The site on this glycosyl transferase 2 family protein from Francisellaceae posed a problem of mixed chemistry. Its helices displayed aromatic and aliphatic side chains among many lysines, so a binder had to cover a greasy surface while accommodating the positive charges around it.

Target sequence: MESKNKPIITIITVVFNGEKYLEETINSVISQTYENIEYIVIDGGSTDGTVDIIKKYDSQIDCWVSEHDEGIYDAMNKGIGLATGDWVNFMNAGDLFYNENILESIHSKLKGIFNYGHTLQFDSTGHTKEVLASDKLRKRRMPYCHQSLFVSGAYLKRNMYDLSYKIASDYNQYIAAKYRGEKFNLLNICICKFRVGGISQQKKYQSQMSKEYYNSLRHYDSFSALFIFFVKKLKQYFSYYKGFKWLL

Starting minibinder, 63 residues: MPDLEASVRLENDDISIVVSTDRGSIVIRIRDRVTGEEIEQRFPPSKRARAAAMIEEAFRIAL

Predicted complex (target, then binder):
Amino acid sequence: MESKNKPIITIITVVFNGEKYLEETINSVISQTYENIEYIVIDGGSTDGTVDIIKKYDSQIDCWVSEHDEGIYDAMNKGIGLATGDWVNFMNAGDLFYNENILESIHSKLKGIFNYGHTLQFDSTGHTKEVLASDKLRKRRMPYCHQSLFVSGAYLKRNMYDLSYKIASDYNQYIAAKYRGEKFNLLNICICKFRVGGISQQKKYQSQMSKEYYNSLRHYDSFSALFIFFVKKLKQYFSYYKGFKWLL
Amino acid sequence: MPDLEASVRLENDDISIVVSTDRGSIVIRIRDRVTGEEIEQRFPPSKRARAAAMIEEAFRIAL
Repeated sequence: MESKNKPIITIITVVFNGEKYLEETINSVISQTYENIEYIVIDGGSTDGTVDIIKKYDSQIDCWVSEHDEGIYDAMNKGIGLATGDWVNFMNAGDLFYNENILESIHSKLKGIFNYGHTLQFDSTGHTKEVLASDKLRKRRMPYCHQSLFVSGAYLKRNMYDLSYKIASDYNQYIAAKYRGEKFNLLNICICKFRVGGISQQKKYQSQMSKEYYNSLRHYDSFSALFIFFVKKLKQYFSYYKGFKWLL
Repeated sequence: MPDLEASVRLENDDISIVVSTDRGSIVIRIRDRVTGEEIEQRFPPSKRARAAAMIEEAFRIAL
């Protein structure tokens, strides 16, 4: 029994000064064997060779915009505003689909509101790590990596990312959806490859993420939000003295 | 001895955590020195047992 409709899947790539990695992201999208793709690229006003790369692929991108933005979620919301597909995925610059057959493998399995799968993490040295998505909707983290997510296009247009969050508006979207009782569908397949790398600002990034997680969850469960934040900060404190720990 | 004033302070370059008592209330103050953000939560005497249980469990998990 075959599907009578092949859904339009909108893929949105957000980029800012991404000349190093953008081209491989674009190629991972345009090489998909699935035909019904709407590909949108949102550039945040890059000053490197990023826009030249976008222009190189102009005939294979359905729509692109280059203009100043107020961060990643502002760019993602611009893409949502342009999207016309039944489903939306964000494949941001530097990340990749797992292989060229992913969309063909999953398009008939997309249902409800949120669909997500597993992720392969990779670094510059070629080391990889499989991260399995969870079938449980927990409070302290999303059950998926954002790049594996396919969301109803209609839902996203009604529920755009909250721009008061700088780095965790995706968690805020998840928590709101969880407490609203929205349906989440686990696709038991590896969807994407997520590029990892450490930089000197990881400490500030982690602190900001912890704060944004707290600010989001406390609207629904203030006691759990405080508890999770407190545990996280205690762990942060005691990890500073990790050698001290084994002496106790 | 409900009115004893006490505090536990855990502090380094990145974080300040203070758990204290204030006239029977438990006060948890957490400052992230990396971002400058601070959260303060006060638990009145009527919620002291719940707060104490939470604090105990948080330390157990973190240690």

Every structure here was computed and every binding outcome inferred from those models, with nothing measured. The starting design met the target with four strands, a helix and adjoining loops. Each mutant was made from, and compared with, the best design so far, called the incumbent.

L10V, E11M and I17L together were predicted to be very harmful. In the binder's first two strands, L10 had rested against target Y237 and I17 against K233 and L234, while E11 only grazed the site. The mutant could not be placed reliably, so the damage could not be traced to a particular change.

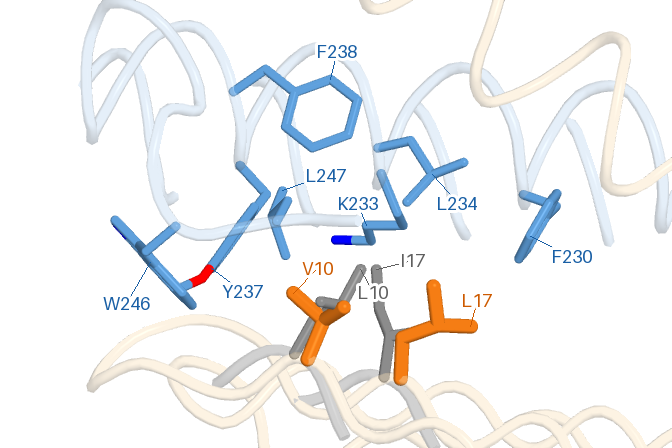
I17L and L10V near target F230, K233, L234 and Y237, with old side chains gray, new ones orange and target residues blue. Here and below, any dashes link polar atoms that lie close in one sampled model; the text follows the consensus of the predictions, so the two can differ.

With I15L and I17D, the modelled interface deteriorated severely. Both isoleucines had lain against target K233, with I15 also reaching Y237 and I17 reaching L234, and no dependable complex remained. Burying an aspartate beside a leucine was a plausible cost, although I15L may have contributed.

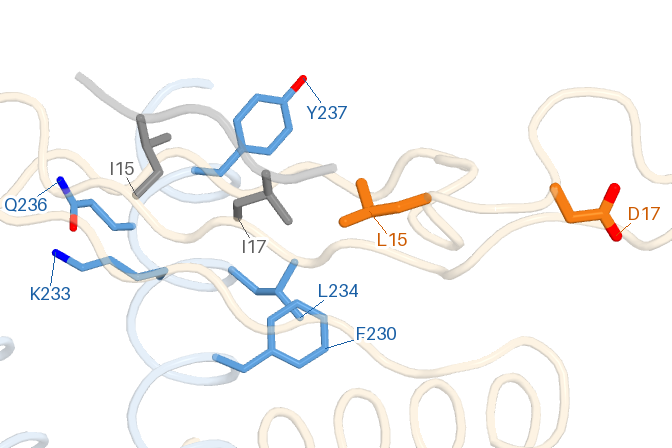
I17D and I15L laid onto the earlier design's pose, beside target F230, K233, L234 and Y237.

Pairing I39V with M54K made the modelled interaction far weaker. Binder I39 had touched target Y214 and F229, and M54, on the helix, had sat among F223, L226 and F227. The new arrangement was uncertain, but a charge in that oily cluster, a shorter side chain at 39, or both could explain the loss.

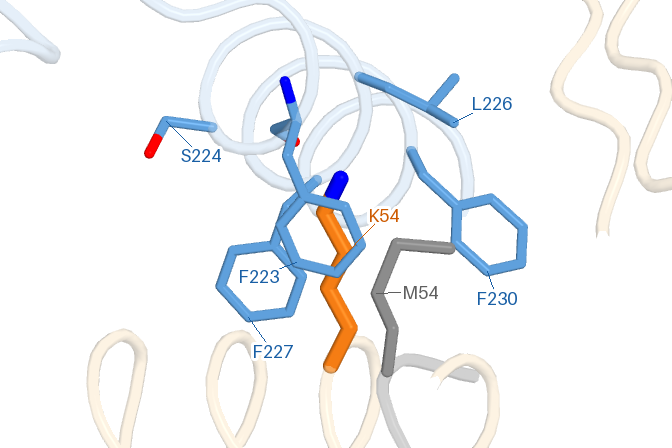
M54K laid onto the earlier design's pose, among target F223, L226, F227 and F230.

E11F alone was predicted to be strongly harmful. This first-strand glutamate had merely brushed target Y237 and Y241, yet its replacement left the binder without a clear position. The contacts did not explain so large an effect.

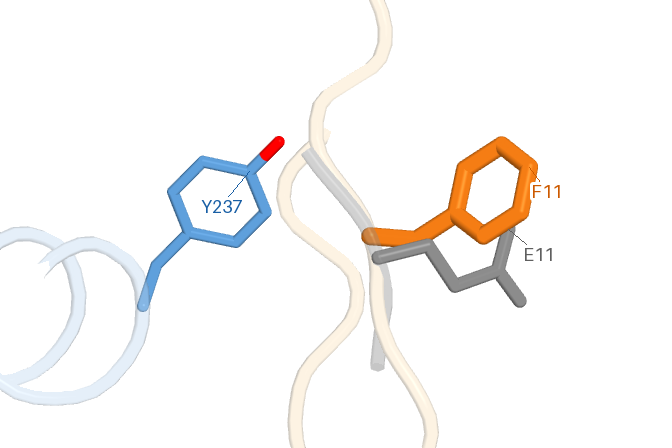
E11F beside target Y237.

Q41D improved the modelled interface and gave a new incumbent. On the binder's fourth strand, glutamine had simply leaned on target L226; aspartate kept that contact and added a hydrogen bond to Y214. The short carboxylate probably suited the tyrosine hydroxyl better. Elsewhere, binder I39 reached target K211, while T35 drew back from target S207 and I61 from F227.

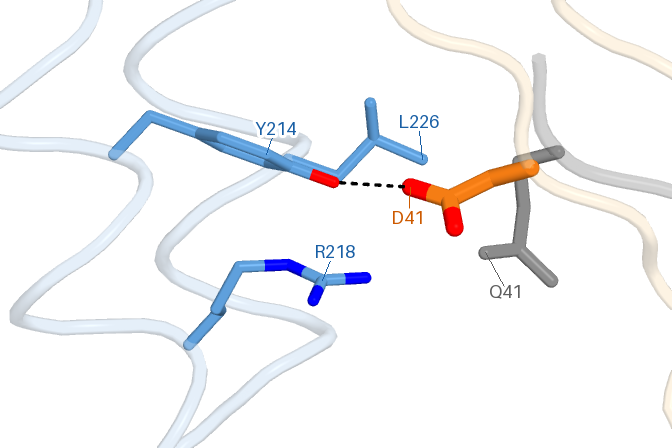
Q41D with target Y214, R218 and L226.

When E37K was added to the D41 design, the modelled interaction became much weaker. Binder E37 had formed a salt bridge with target K211, and the mutant had no trustworthy placement. Reversing the charge presumably turned an attraction into a repulsion.

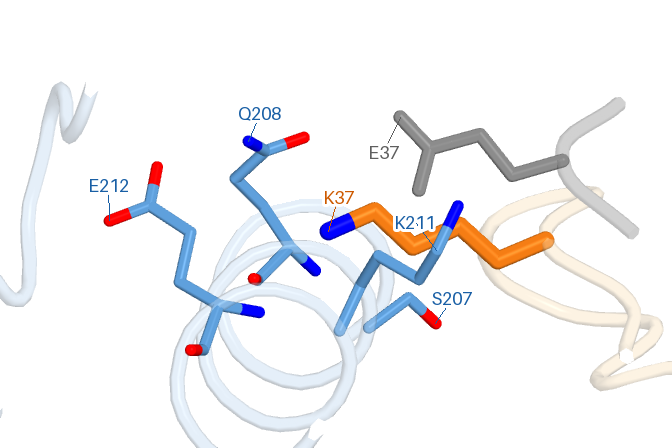
E37K laid onto the earlier design's pose, near target S207, Q208, K211 and E212.

N12F with R50F caused a sharp deterioration of the modelled interface. Binder N12 had nestled against target Y237 and Y240, and R50 against F223. Offering rings to these aromatic neighbours produced no convincing complex, perhaps because a rigid phenyl group did not fit at one or both positions.

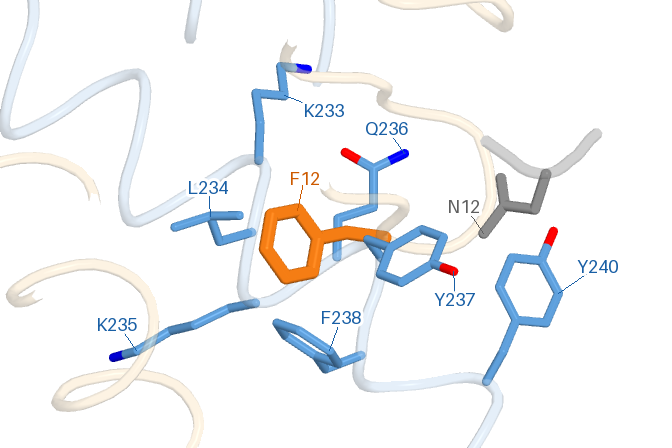
N12F laid onto the earlier design's pose, near target Q236, Y237, F238 and Y240.

The combination of E11A, I30W and I39L was predicted to do great harm. Binder I30, on the third strand, had fitted against target F229, F230 and K233, with I39 alongside on K211, Y214 and F229. Tryptophan may have crowded this patch, but the new contacts were unresolved and the other changes could not be excluded.

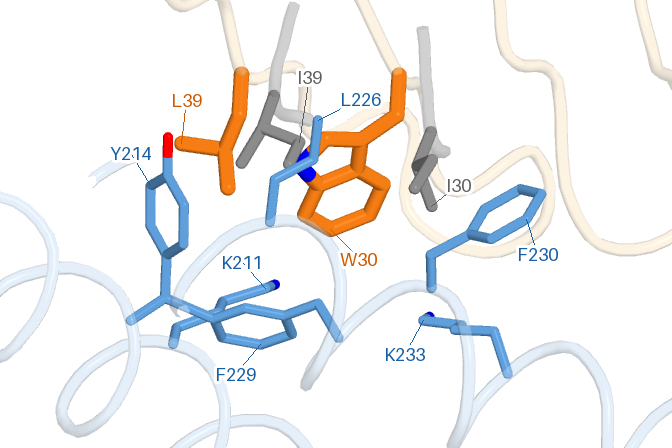
I30W and I39L with target K211, Y214, F229, F230 and K233.

T35Q weakened the modelled interaction. The loop threonine had hardly reached target K204 and S207, whereas glutamine hydrogen-bonded to S207. However, binder D32 lost its own hydrogen bond to that serine, and D14 lost its salt bridge to target K203. The exchange appeared unfavorable despite added packing on target F223, L226 and F227.

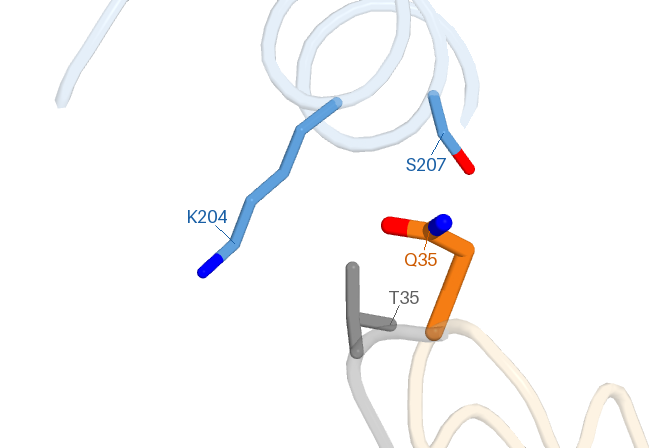
T35Q beside target K204 and S207.

After E11R, I15E and E57L, the modelled interface was far poorer. Binder I15 had covered target K233 and Y237, E57 had lain on F227, and E11 had been marginal. No reliable complex emerged. Replacing the nonpolar surface at 15 with a carboxylate was a reasonable suspect, though it was not tested alone.

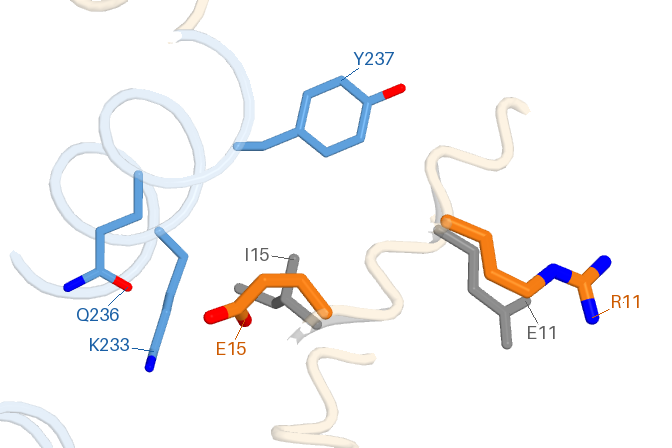
I15E and E11R near target K233, Q236 and Y237.

I17L, I39A and F59L greatly weakened the modelled interaction. Binder I17 had contacted target F230, K233 and L234, I39 had met K211, Y214 and F229, and F59 had covered L234 and F238. All the replacements were nonpolar, yet the binder's position became uncertain, suggesting that size and shape mattered as well as greasiness.

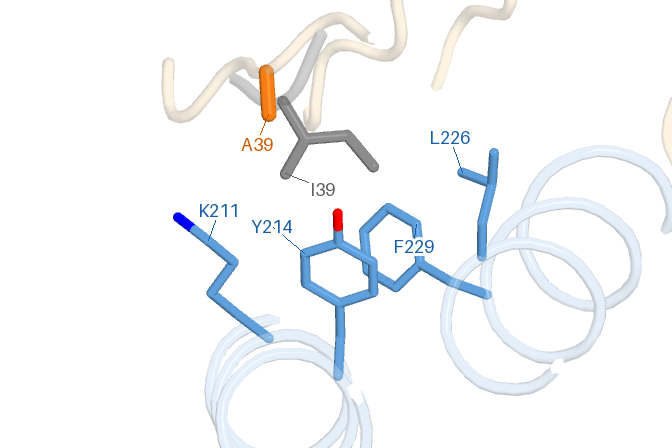
I39A laid onto the earlier design's pose, with target K211, Y214, L226 and F229.

I17V by itself was predicted to be very harmful. Valine still touched target F230 but no longer reached K233 or L234. Binder I15 also shifted from target Y237 to Q236, and packing on target K203 and K204 loosened. Isoleucine's extra carbon seemed to help seat the second strand against the target helix.

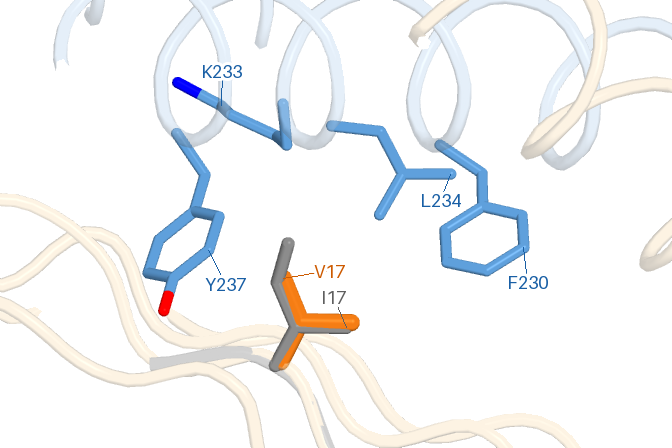
I17V with target F230, K233, L234 and Y237.

With I15V and T35S, the modelled interaction got stronger, and both joined D41 in the incumbent. V15 kept the contacts with target K233 and Y237, while S35 only skimmed S207. Binder D32, V34 and I61 gained packing on target K233, S207 and F227 respectively, as I28 left F230 and I39 left K211. The smaller side chains may have let the binder settle differently, but neither could be credited separately.

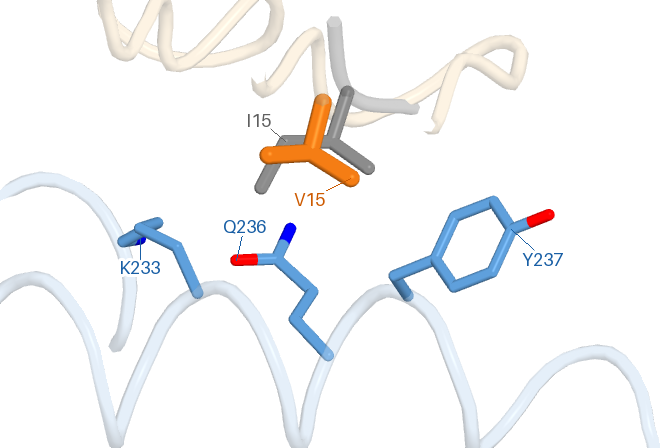
I15V beside target K233, Q236 and Y237.

D14E, E57K and L63R were predicted to be harmless but no real help, so the incumbent stayed. Binder E14 kept the salt bridge to target K203, touched Y240 and hydrogen-bonded to Q236. K57 still lay on target F227, and R63 held F238 but gave up W246. Binder I61 also left target V231, and gains and losses apparently cancelled.

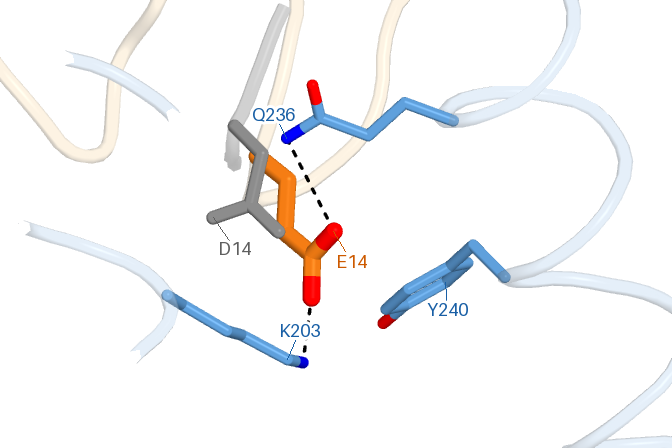
D14E with target K203, Q236 and Y240.

Under E37D, M54A and L63R, the modelled interface improved, and all three were carried forward. Binder E37 had by then only rested against target K211, whereas D37 formed a salt bridge with it. A54 retained target F223 and F227 but released L226 and F230, and R63 again kept F238 without W246. Hydrogen bonds also appeared from binder N12 to the backbone of target Y237 and from binder D13 to Y240. These polar gains may have outweighed the lost packing, although no change was isolated.

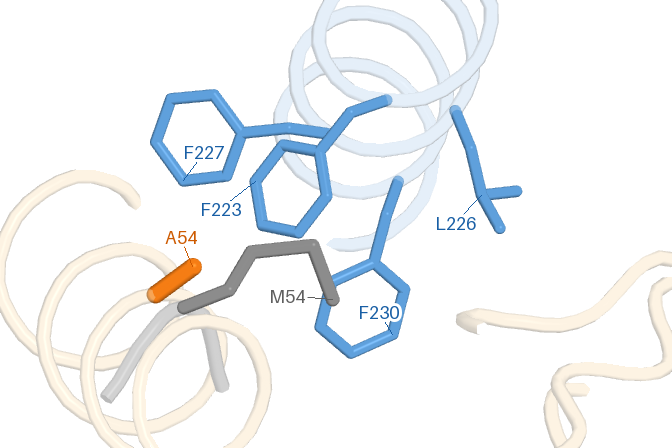
M54A among target F223, L226, F227 and F230.

D32G left the modelled interaction far weaker. On the binder's third strand, aspartate had hydrogen-bonded to target S207 and paired with the charge of K233. Glycine could do neither and may also have loosened the strand; the mutant had no well-defined place on the target.

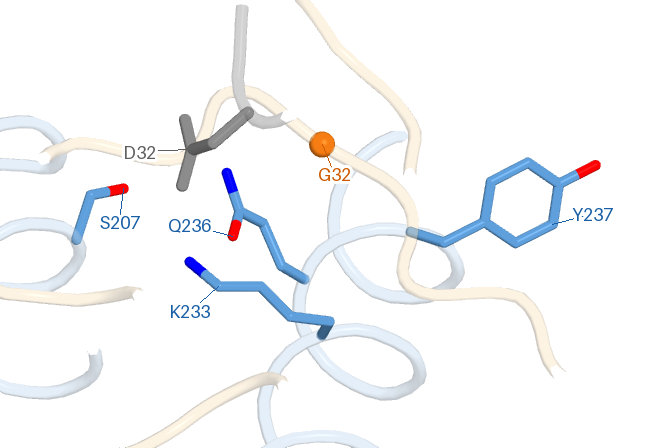
D32G laid onto the earlier design's pose, near target S207, K233, Q236 and Y237.

For N12I, the prediction was severe harm. Binder N12 had tucked against target Y237 and Y240 while hydrogen-bonding to the Y237 backbone. Isoleucine's branched side chain could not make that bond, and no credible complex was found. Together with the earlier mutant containing N12F, this suggested a preference for a small polar residue here.

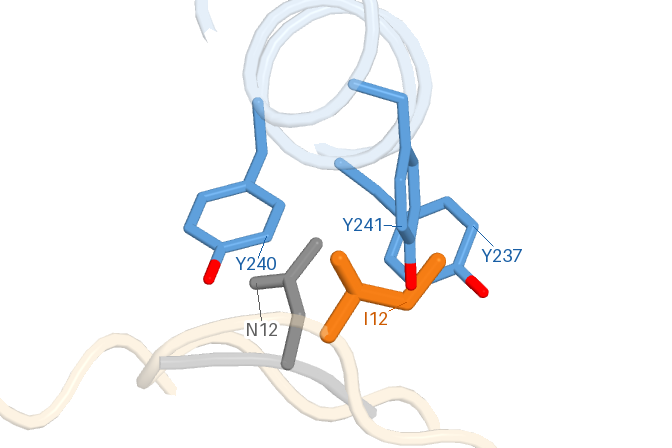
N12I laid onto the earlier design's pose, beside target Y237, Y240 and Y241.

The best design overall carried I15V, T35S, E37D, Q41D, M54A and L63R. Its interface was confidently predicted and, in the models, much improved over the start.

Final sequence: MPDLEASVRLENDDVSIVVSTDRGSIVIRIRDRVSGDEIEDRFPPSKRARAAAAIEEAFRIAR

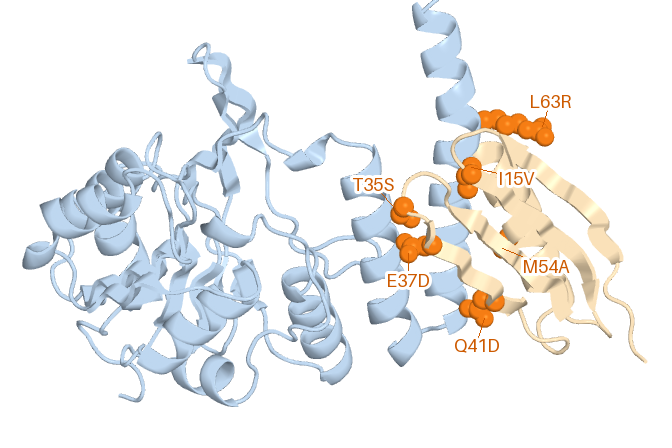
The whole final complex, with the target pale blue, the binder pale orange and side chains that differ from the start as orange spheres.

The predictions favored a closely fitted nonpolar centre over target F229, F230, L234 and the hydrocarbon stem of K233. Isoleucine at binder 17 had the clearest support, since even valine was very costly. I30, I39 and F59 belonged to the same surface, though they were changed only in combinations. Smaller nonpolar residues were accepted at binder 15 and 54, as valine and alanine.

Around that centre, the models favored short polar side chains with specific partners. In the final complex, binder D32 engaged target S207 and K233, D37 paired with K211, D41 met Y214 and R218, and N12 bonded to the Y237 backbone. Either acid at binder 14 could pair with target K203.

The predictions argued against a positive charge at binder 37, glycine at 32, glutamine at 35, phenylalanine at 11 and large hydrophobic residues at 12. With less certainty, because other changes came with them, they also disfavored tryptophan at 30 and charged residues at 15, 17 or 54.